The target is an ester cyclase from Herpetosiphon.

Target sequence: MSEQITLNRQIVHQFIEQCWNQKNLNRSEQLLSPDYVDHAYQPANQAGLIAILEQLSRSFPDHQQQILQTVAEADRVVVQLRFRATHLGEFRGIAPTGQTVDVAVYRMYRLAQGRIAEHWALFDTAGLFQQLQVSLDGQKACQR

Starting binder: SKHRFKSKKEARRELAQAQNEEDVDAVLDIVENMLDQGYVDEVARIKDFLKEVLQEFIDKYPKGSPEYKRLKKRKKKFFKRLERDMKKNGLV

Folding the sequences together gives this model.
């Protein structure tokens, strides 16, 4: 594995820990390129990243993303993540359920000059809603 | 009052229910019972969330009302306790 690919893997792992897990935007933004582009969120820049982190923290305040696997080649790093959290705030019209959610996330990062320049993501949104709906259905059935 | 949760999952479920009722005293009872039972890490991880949610519910009372003043004082006392418990458990 080339020294640059090894460094790129480490930068992405550090960013996931500082941004997504520690929610430390001041420290984690130092790992981003000045011209950072985020294809997963709106707006397609650092402001979109800030907005989604705030939204997730309101609905799932204890959220954590565990790195399961990392694949890196050239200037790309792909991470397979396990997103775990407790549904403690409103999410898309669903009142807090207290349900633990456990879903997959895949993120791809492009590195340039030792910094993260681009980001893509796939989040298992269908799995998340399935887990929340199953919890809601179970609660209503018991109450009836 | 000393309520013992059978699991962390039970405590989280009751917390969500108290939030849905917007019952400040119930939320504080639950998180105080969690601290009594040693779930300090679980409460600490949602500290900022709790501050915002509790203040949102408290702000629905008229400012200066006896209810507003009592609940705000209770919230302040809880977070002072939480800070002490976090230090005692090496979380800060």
């Amino acid at each position: 594995m080339s020294e640059q690919i090894t460094l790129n893997r480490q930068i992405v792992h550090q960013f996931i820990e500082q941004c997504w897990n520690q929610k430390n935007l001041n420290r984690s933004e130092q790992l981003l390129s000045p011209d950072y582009v985020d294809h997963a969120y709106q707006p397609a820049n650092q402001a979109g990243l800030i907005a989604i982190l705030e939204q997730l923290s309101r609905s799932f305040p204890d959220h954590q993303q565990q790195i399961l696997q990392t694949v890196a080649e050239a200037d790309r790093v792909v991470v397979q993540l396990r997103f775990r959290a407790t549904h403690l705030g409103e999410f898309r019209g669903i009142a807090p359920t207290g349900q633990t959610v456990d879903v997959a996330v895949y993120r791809m990062y492009r590195l340039a000059q030792g910094r993260i320049a681009e980001h893509w993501a796939l989040f298992d949104t269908a799995g998340l809603f399935q887990q929340l709906q199953v919890s809601l259905d179970g609660q209503k059935a018991c109450q009836r | 009052s000393k309520h013992r949760f059978k699991s962390k999952k039970e405590a989280r479920r009751e917390l969500a229910q108290a939030q849905n009722e917007e019952d400040v005293d119930a939320v504080l009872d639950i998180v105080e019972n969690m601290l009594d039972q040693g779930y300090v890490d679980e409460v600490a991880r949602i500290k900022d969330f709790l501050k915002e949610v509790l203040q949102e519910f408290i702000d629905k009372y008229p400012k200066g009302s006896p209810e507003y003043k009592r609940l705000k004082k209770r919230k302040k006392k809880f977070f002072k306790r939480l800070e002490r418990d976090m230090k005692k458990n090496g979380l800060v």

Every structure and verdict here comes from computer prediction, with no affinity measured in a lab.

Round 1 makes two swaps in the binder's third helix, D48N and V53T, where neither old residue has a lasting contact with the target. The pair is expected to help greatly and becomes the parent, the design that later swaps build on. The new residues also stay clear of the target. Elsewhere, binder R12 picks up target T100, while binder Q19 and N20 lose hydrogen bonds to the backbone of target L88 and P96. These changes don't readily explain the gain.

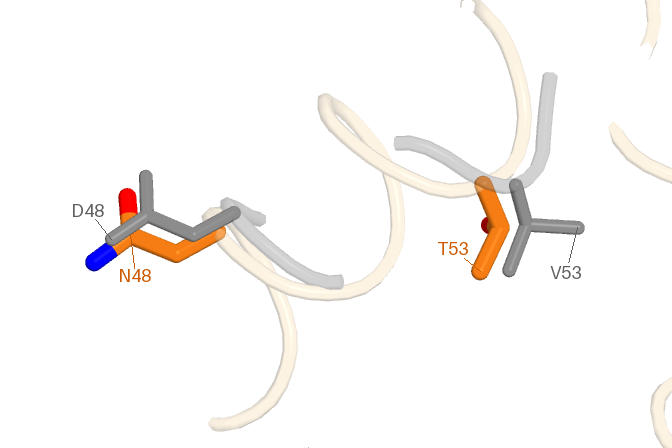
D48N and V53T, with old side chains in gray and new ones in orange; target residues, blue in these close-ups, are too distant to appear. Throughout, dashed lines are the polar contacts of just the one model drawn; a bond that most other predictions lack is treated as absent in the text.

Round 2 tries N20L and R45K. In the binder's first helix, N20 rests on target P96; in the third, R45 only grazes target P61 and D62. The expected effect is about neutral, so the parent stays. Leucine adds target A95, lysine remains peripheral, and binder F49 reaches target R58. The extra contact apparently buys little.

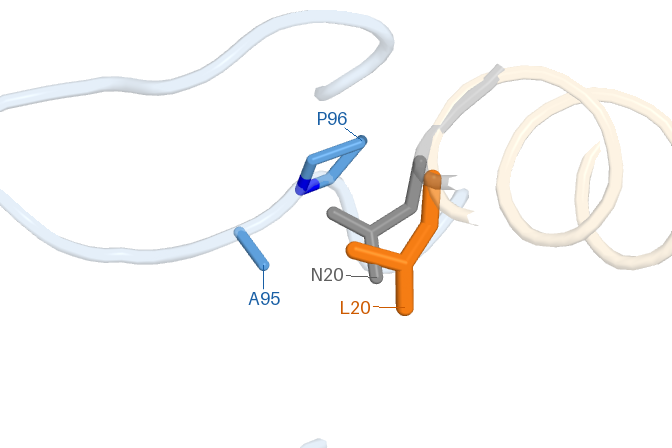
N20L beside target A95 and P96.

Round 3 pairs R12K with F49W. R12, in the first helix, lies against target T86, G98 and T100, while F49, in the third, covers target P61 and L88. This is expected to hurt badly. Tryptophan keeps both partners and hydrogen-bonds to the backbone of target R58, but lysine retains only T86. Losing arginine's broad, flat tip may be costly, or the larger ring may fit poorly.

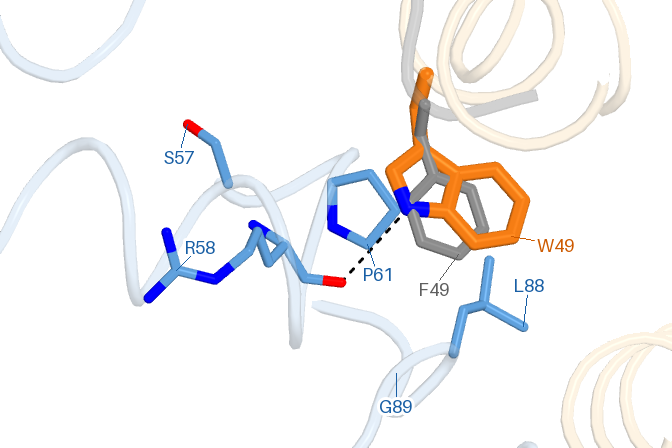
F49W with target R58, P61 and L88.

Round 4 combines N20L, at the contact with target P96, and I46L, in the third helix against target P61 and L88. The pair is expected to hurt a great deal. L20 again covers A95 and P96, and L46 keeps isoleucine's partners. Since N20L appeared in a neutral pair earlier, suspicion falls on I46L: moving a side-chain branch may spoil the fit even when the neighbors stay the same.

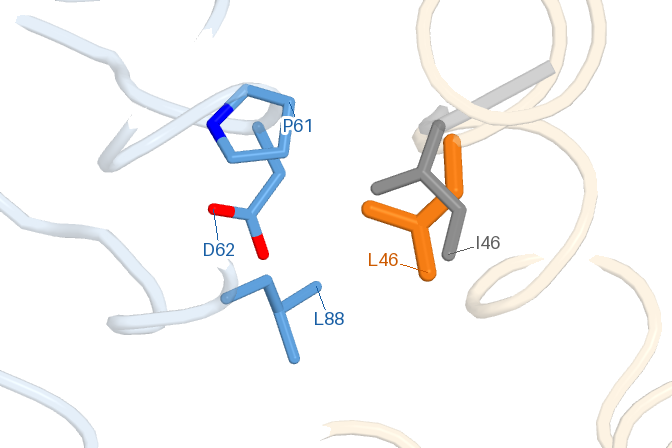
I46L with target P61, D62 and L88.

Round 5 changes the first helix with A16Y and N20M. A16 sits against P96 and T97 in a target loop, with N20 also on P96. These swaps are expected to hurt severely, and no reliable bound arrangement emerges. Tyrosine may simply be too large for a space that holds alanine's methyl group, though methionine could contribute.

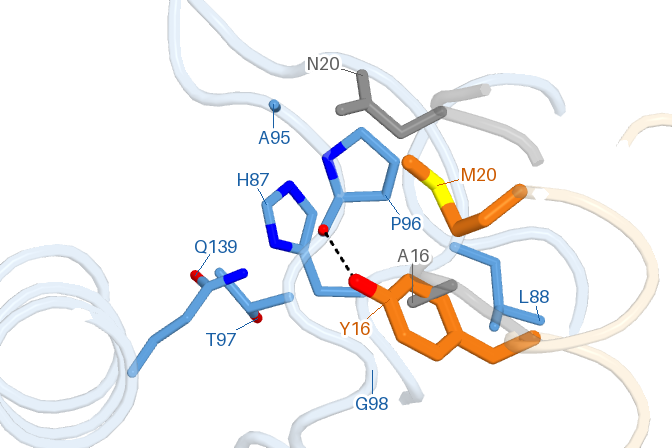
A16Y and N20M near target residues A95 through G98.

Round 6 introduces R13H and F49H. Binder R13 brushes target T97 and G98, and F49 lies on P61 and L88. The combination is expected to hurt. H13 hydrogen-bonds to the T97 backbone, H49 keeps phenylalanine's partners, and binder Q19 and N20 regain their original hydrogen bonds, although N20 stops packing against P96. Those bonds may not compensate for putting a smaller, more polar ring on a greasy patch.

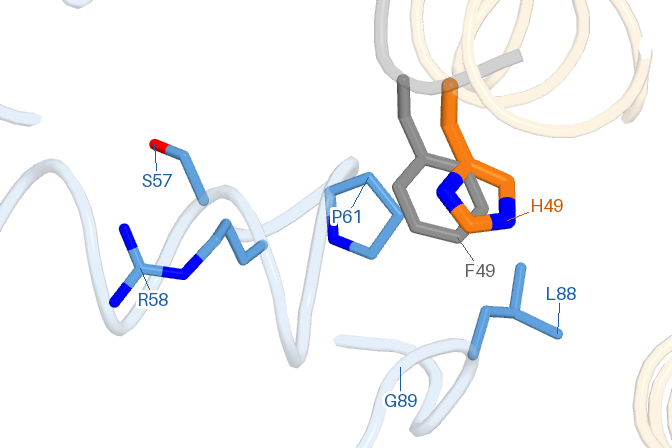
F49H with target R58, P61 and L88.

Round 7 tests A16I and F49Y, replacing the alanine against target P96 and T97 and the ring over P61 and L88. Both together are expected to hurt badly, leaving the binder's placement uncertain. Isoleucine could crowd the loop, and tyrosine's hydroxyl may be hard to accommodate.

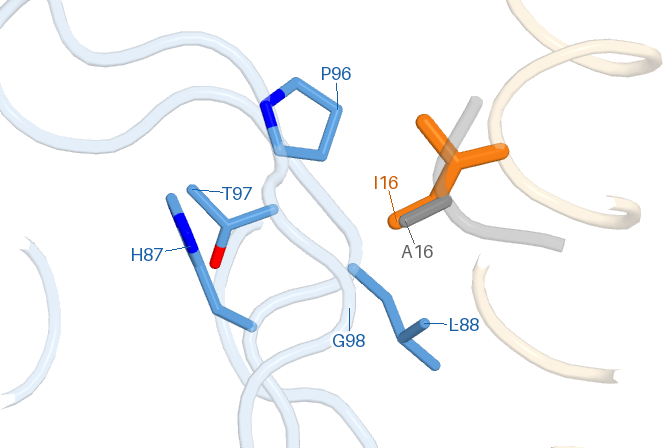
A16I near target L88, P96 and T97.

In round 8, R45F and F49W replace the binder's light touch on target P61 and D62 and its firmer contact with P61 and L88. The swaps are expected to do serious harm, and no dependable pose is found. Two large rings one helical turn apart may be more than this surface accepts.

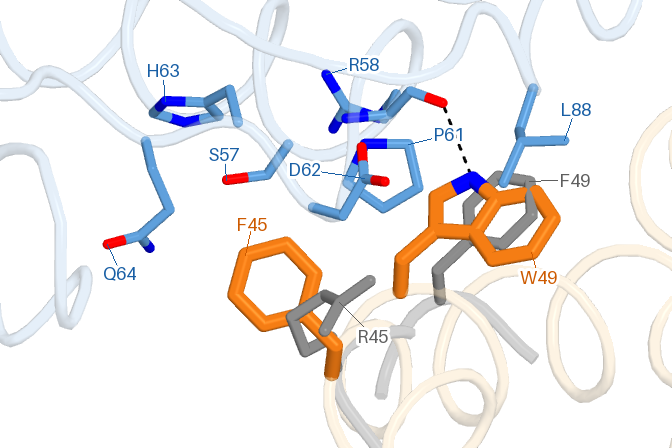
R45F and F49W near target R58, P61, D62 and L88.

Round 9 makes L15V and F49A. Binder L15, in the first helix, shares target L88 with F49, which also covers P61. This is expected to hurt heavily. The model cannot place the binder with confidence, plausibly because shortening both side chains strips away much of the nonpolar cover around L88.

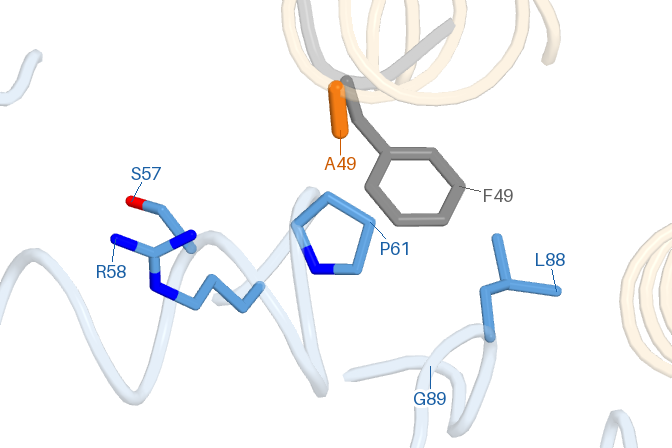
F49A, laid onto the parent's pose, near target P61 and L88.

Round 10 brings N20R and L54A. N20 touches target P96, whereas L54, in the binder's third helix, makes no consistent target contact. The pair is expected to help and is carried forward. R20 lies along A95 and P96 and hydrogen-bonds to the P96 backbone, while A54 stays off the interface. Arginine's long stem and polar tip could suit this loop, but its effect can't be separated from that of L54A.

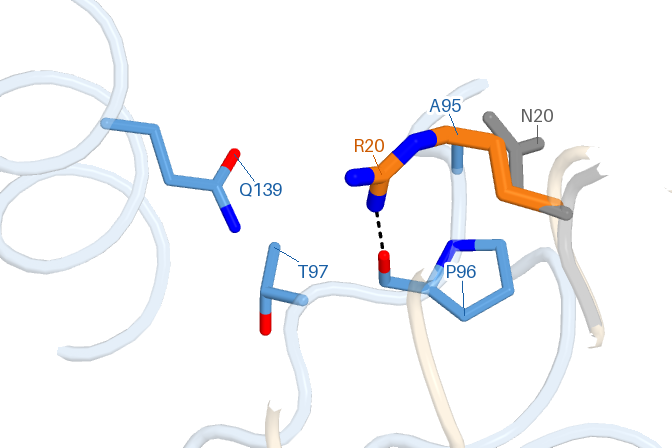
N20R with target A95, P96 and T97.

Round 11 applies A16I and R20L to the new parent, where A16 meets target P96 and T97, and R20 holds A95 and P96. They are expected to hurt sharply, with no trustworthy pose. Leucine at 20 has docked before, so crowding at 16 is the likelier cause, perhaps compounded by the loss of arginine's hydrogen bond.

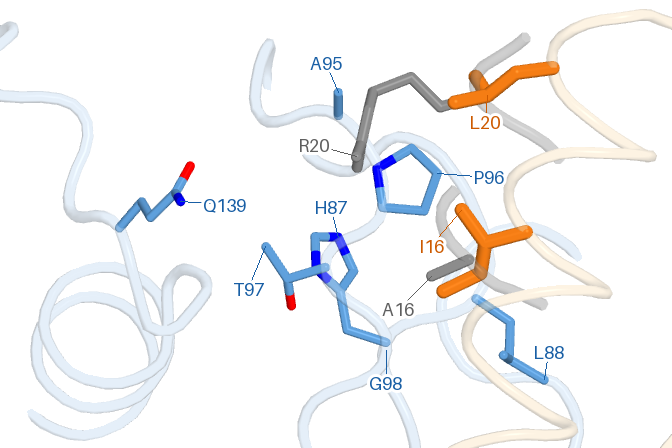
A16I and R20L near target A95, P96 and T97.

Round 12 tries Q19L and I30V. Binder Q19 only skims target L88 and P96, and I30, in the second helix, has no regular target partner. This pair is expected to help, and it becomes the parent. L19 now nestles against L88, while V30 remains away from the target. Trading a polar amide for a hydrophobic side chain beside the target's leucine is a plausible gain, though I30V may contribute.

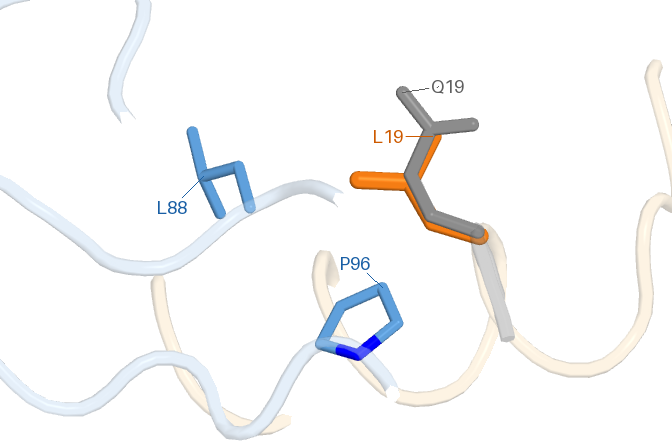
Q19L beside target L88 and P96.

Round 13 joins A16I, at target P96 and T97, with F49K, at P61 and L88. The result is expected to hurt considerably, and the binder has no convincing placement. Besides the possible crowding at 16, lysine would bring a charge to a nonpolar patch.

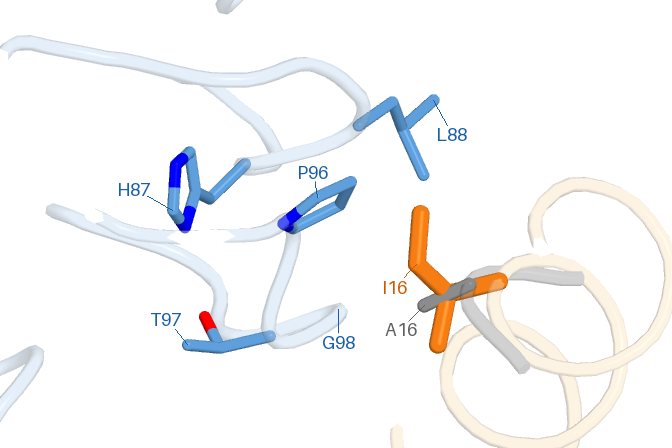
A16I with target H87, L88, P96 and T97.

Round 14 uses A16R and F49W at the same two contacts, target P96 and T97 for the alanine and P61 and L88 for the ring. These are expected to hurt badly too, again without a credible pose. Both add bulk where the parent may already fit closely.

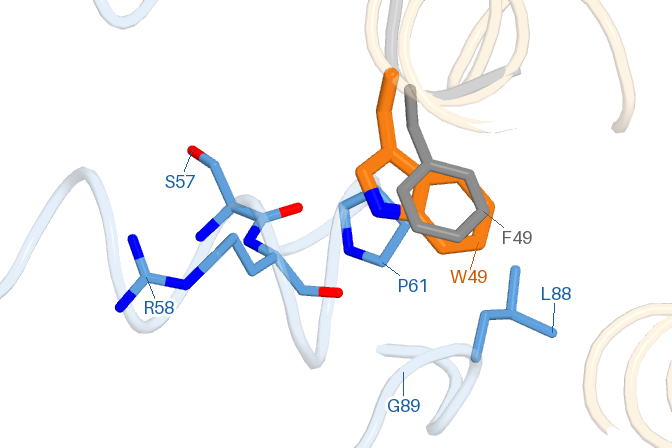
F49W, laid onto the parent's pose, near target R58, P61 and L88.

Round 15 makes L19F and R20N in the first helix, where L19 leans on target L88 and R20 grips A95 and P96. The swaps are expected to hurt substantially. The binder shifts, F19 makes only glancing contact with L88 and P96, and N20 keeps P96 but loses A95 and the hydrogen bond. A rigid ring may be unable to settle where leucine does, and asparagine lacks arginine's reach.

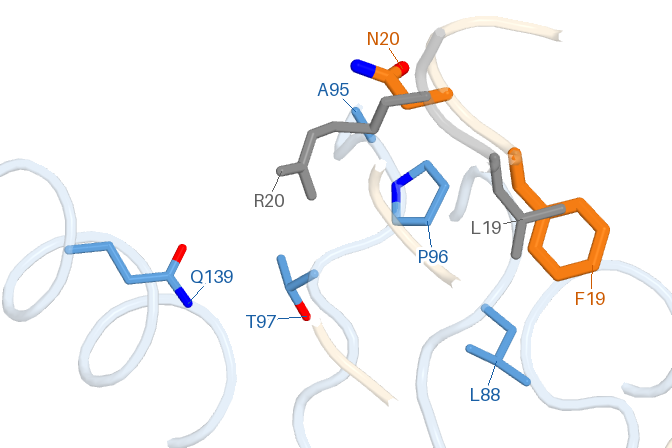
L19F and R20N with target L88, A95 and P96.

Round 16 pairs R20Y with I46K. R20 engages target A95 and P96, and in this parent I46 touches P61, D62 and L88. The change is expected to hurt greatly. Tyrosine keeps both neighbors and adds target C142, but loses the backbone hydrogen bond. Lysine gains a salt bridge with D62 and contact with T86, yet leaves P61. An exposed charge pair may be poor compensation for hydrophobic packing on the proline.

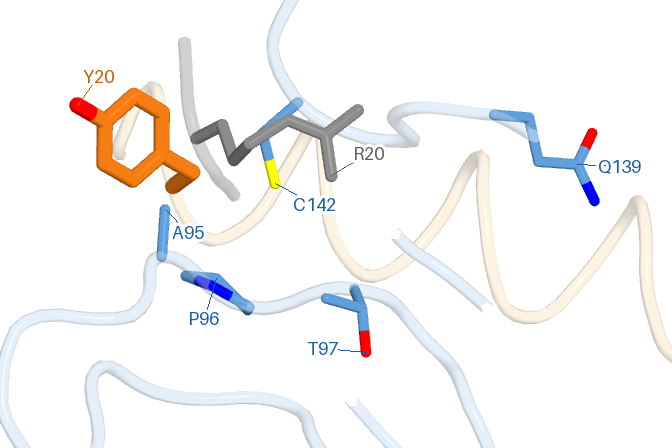
R20Y near target A95, P96 and C142.

Round 17 tests R12Y and I46N. R12 spans target T86, G98 and T100, while I46 sits on P61, D62 and L88. Together they are expected to do major harm, and the pose becomes unreliable. Tyrosine may not follow the surface as flexible arginine does, and asparagine offers little nonpolar area.

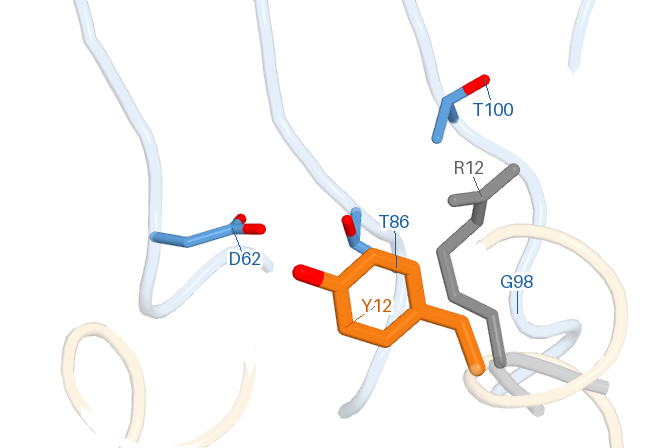
R12Y, laid onto the parent's pose, near target T86, G98 and T100.

Round 18 combines R20K, at target A95 and P96, with I46R, at P61, D62 and L88. This is expected to hurt severely. K20 keeps its neighbors but not the hydrogen bond. R46 forms a salt bridge with D62, hydrogen-bonds to T86 and still touches L88, but gives up P61. As with lysine there, new polar contacts may not replace isoleucine's fit.

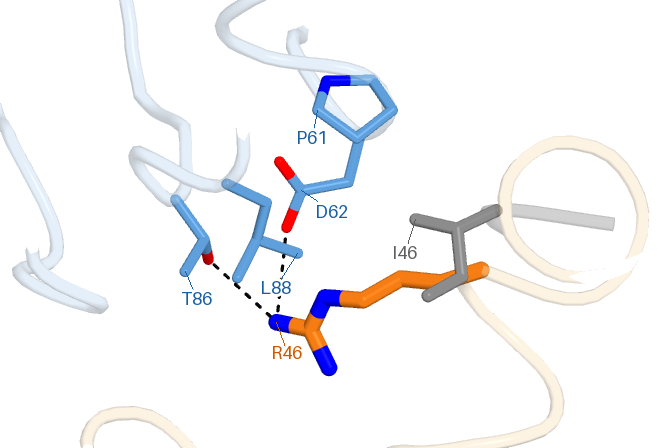
I46R with target P61, D62, T86 and L88.

The best design is the parent from round 12, carrying Q19L, N20R, I30V, D48N, V53T and L54A. It ranks far above the start, with a confidently predicted interface.

Final binder: SKHRFKSKKEARRELAQALREEDVDAVLDVVENMLDQGYVDEVARIKNFLKETAQEFIDKYPKGSPEYKRLKKRKKKFFKRLERDMKKNGLV

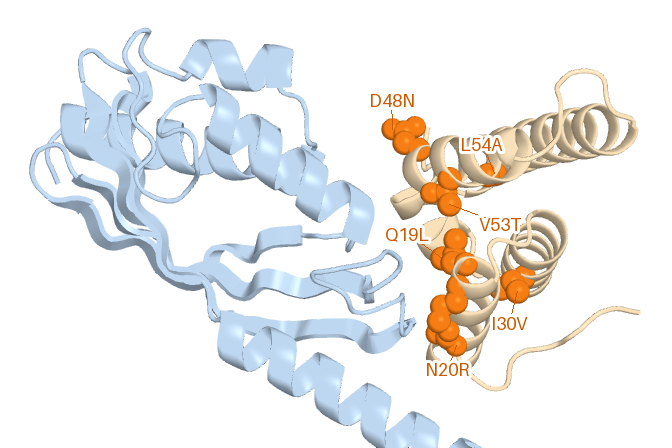
The final complex, with the target in pale blue, the binder in pale orange and the changed side chains as orange spheres.

The predictions favor a hydrophobic cluster around target L88, built from binder L15, L19, I46 and F49, with the last two also covering P61. Shape seems to matter as much as greasiness: every variant that replaced I46 or F49 fared worse, even with a close relative. Along the target's A95 to T97 loop, they favor a small alanine at binder position 16 and an arginine at 20 that can both pack and hydrogen-bond to the backbone. Another arginine, at 12, spans target T86, G98 and T100.

They also favor keeping N48 and T53, which came with the largest gain despite lying off the interface. Because swaps came in pairs, these single-position preferences remain inferences. The predictions argue against bulk at 16, a ring at 19, and polar or charged residues at 46 and 49, even where these add a salt bridge or hydrogen bond.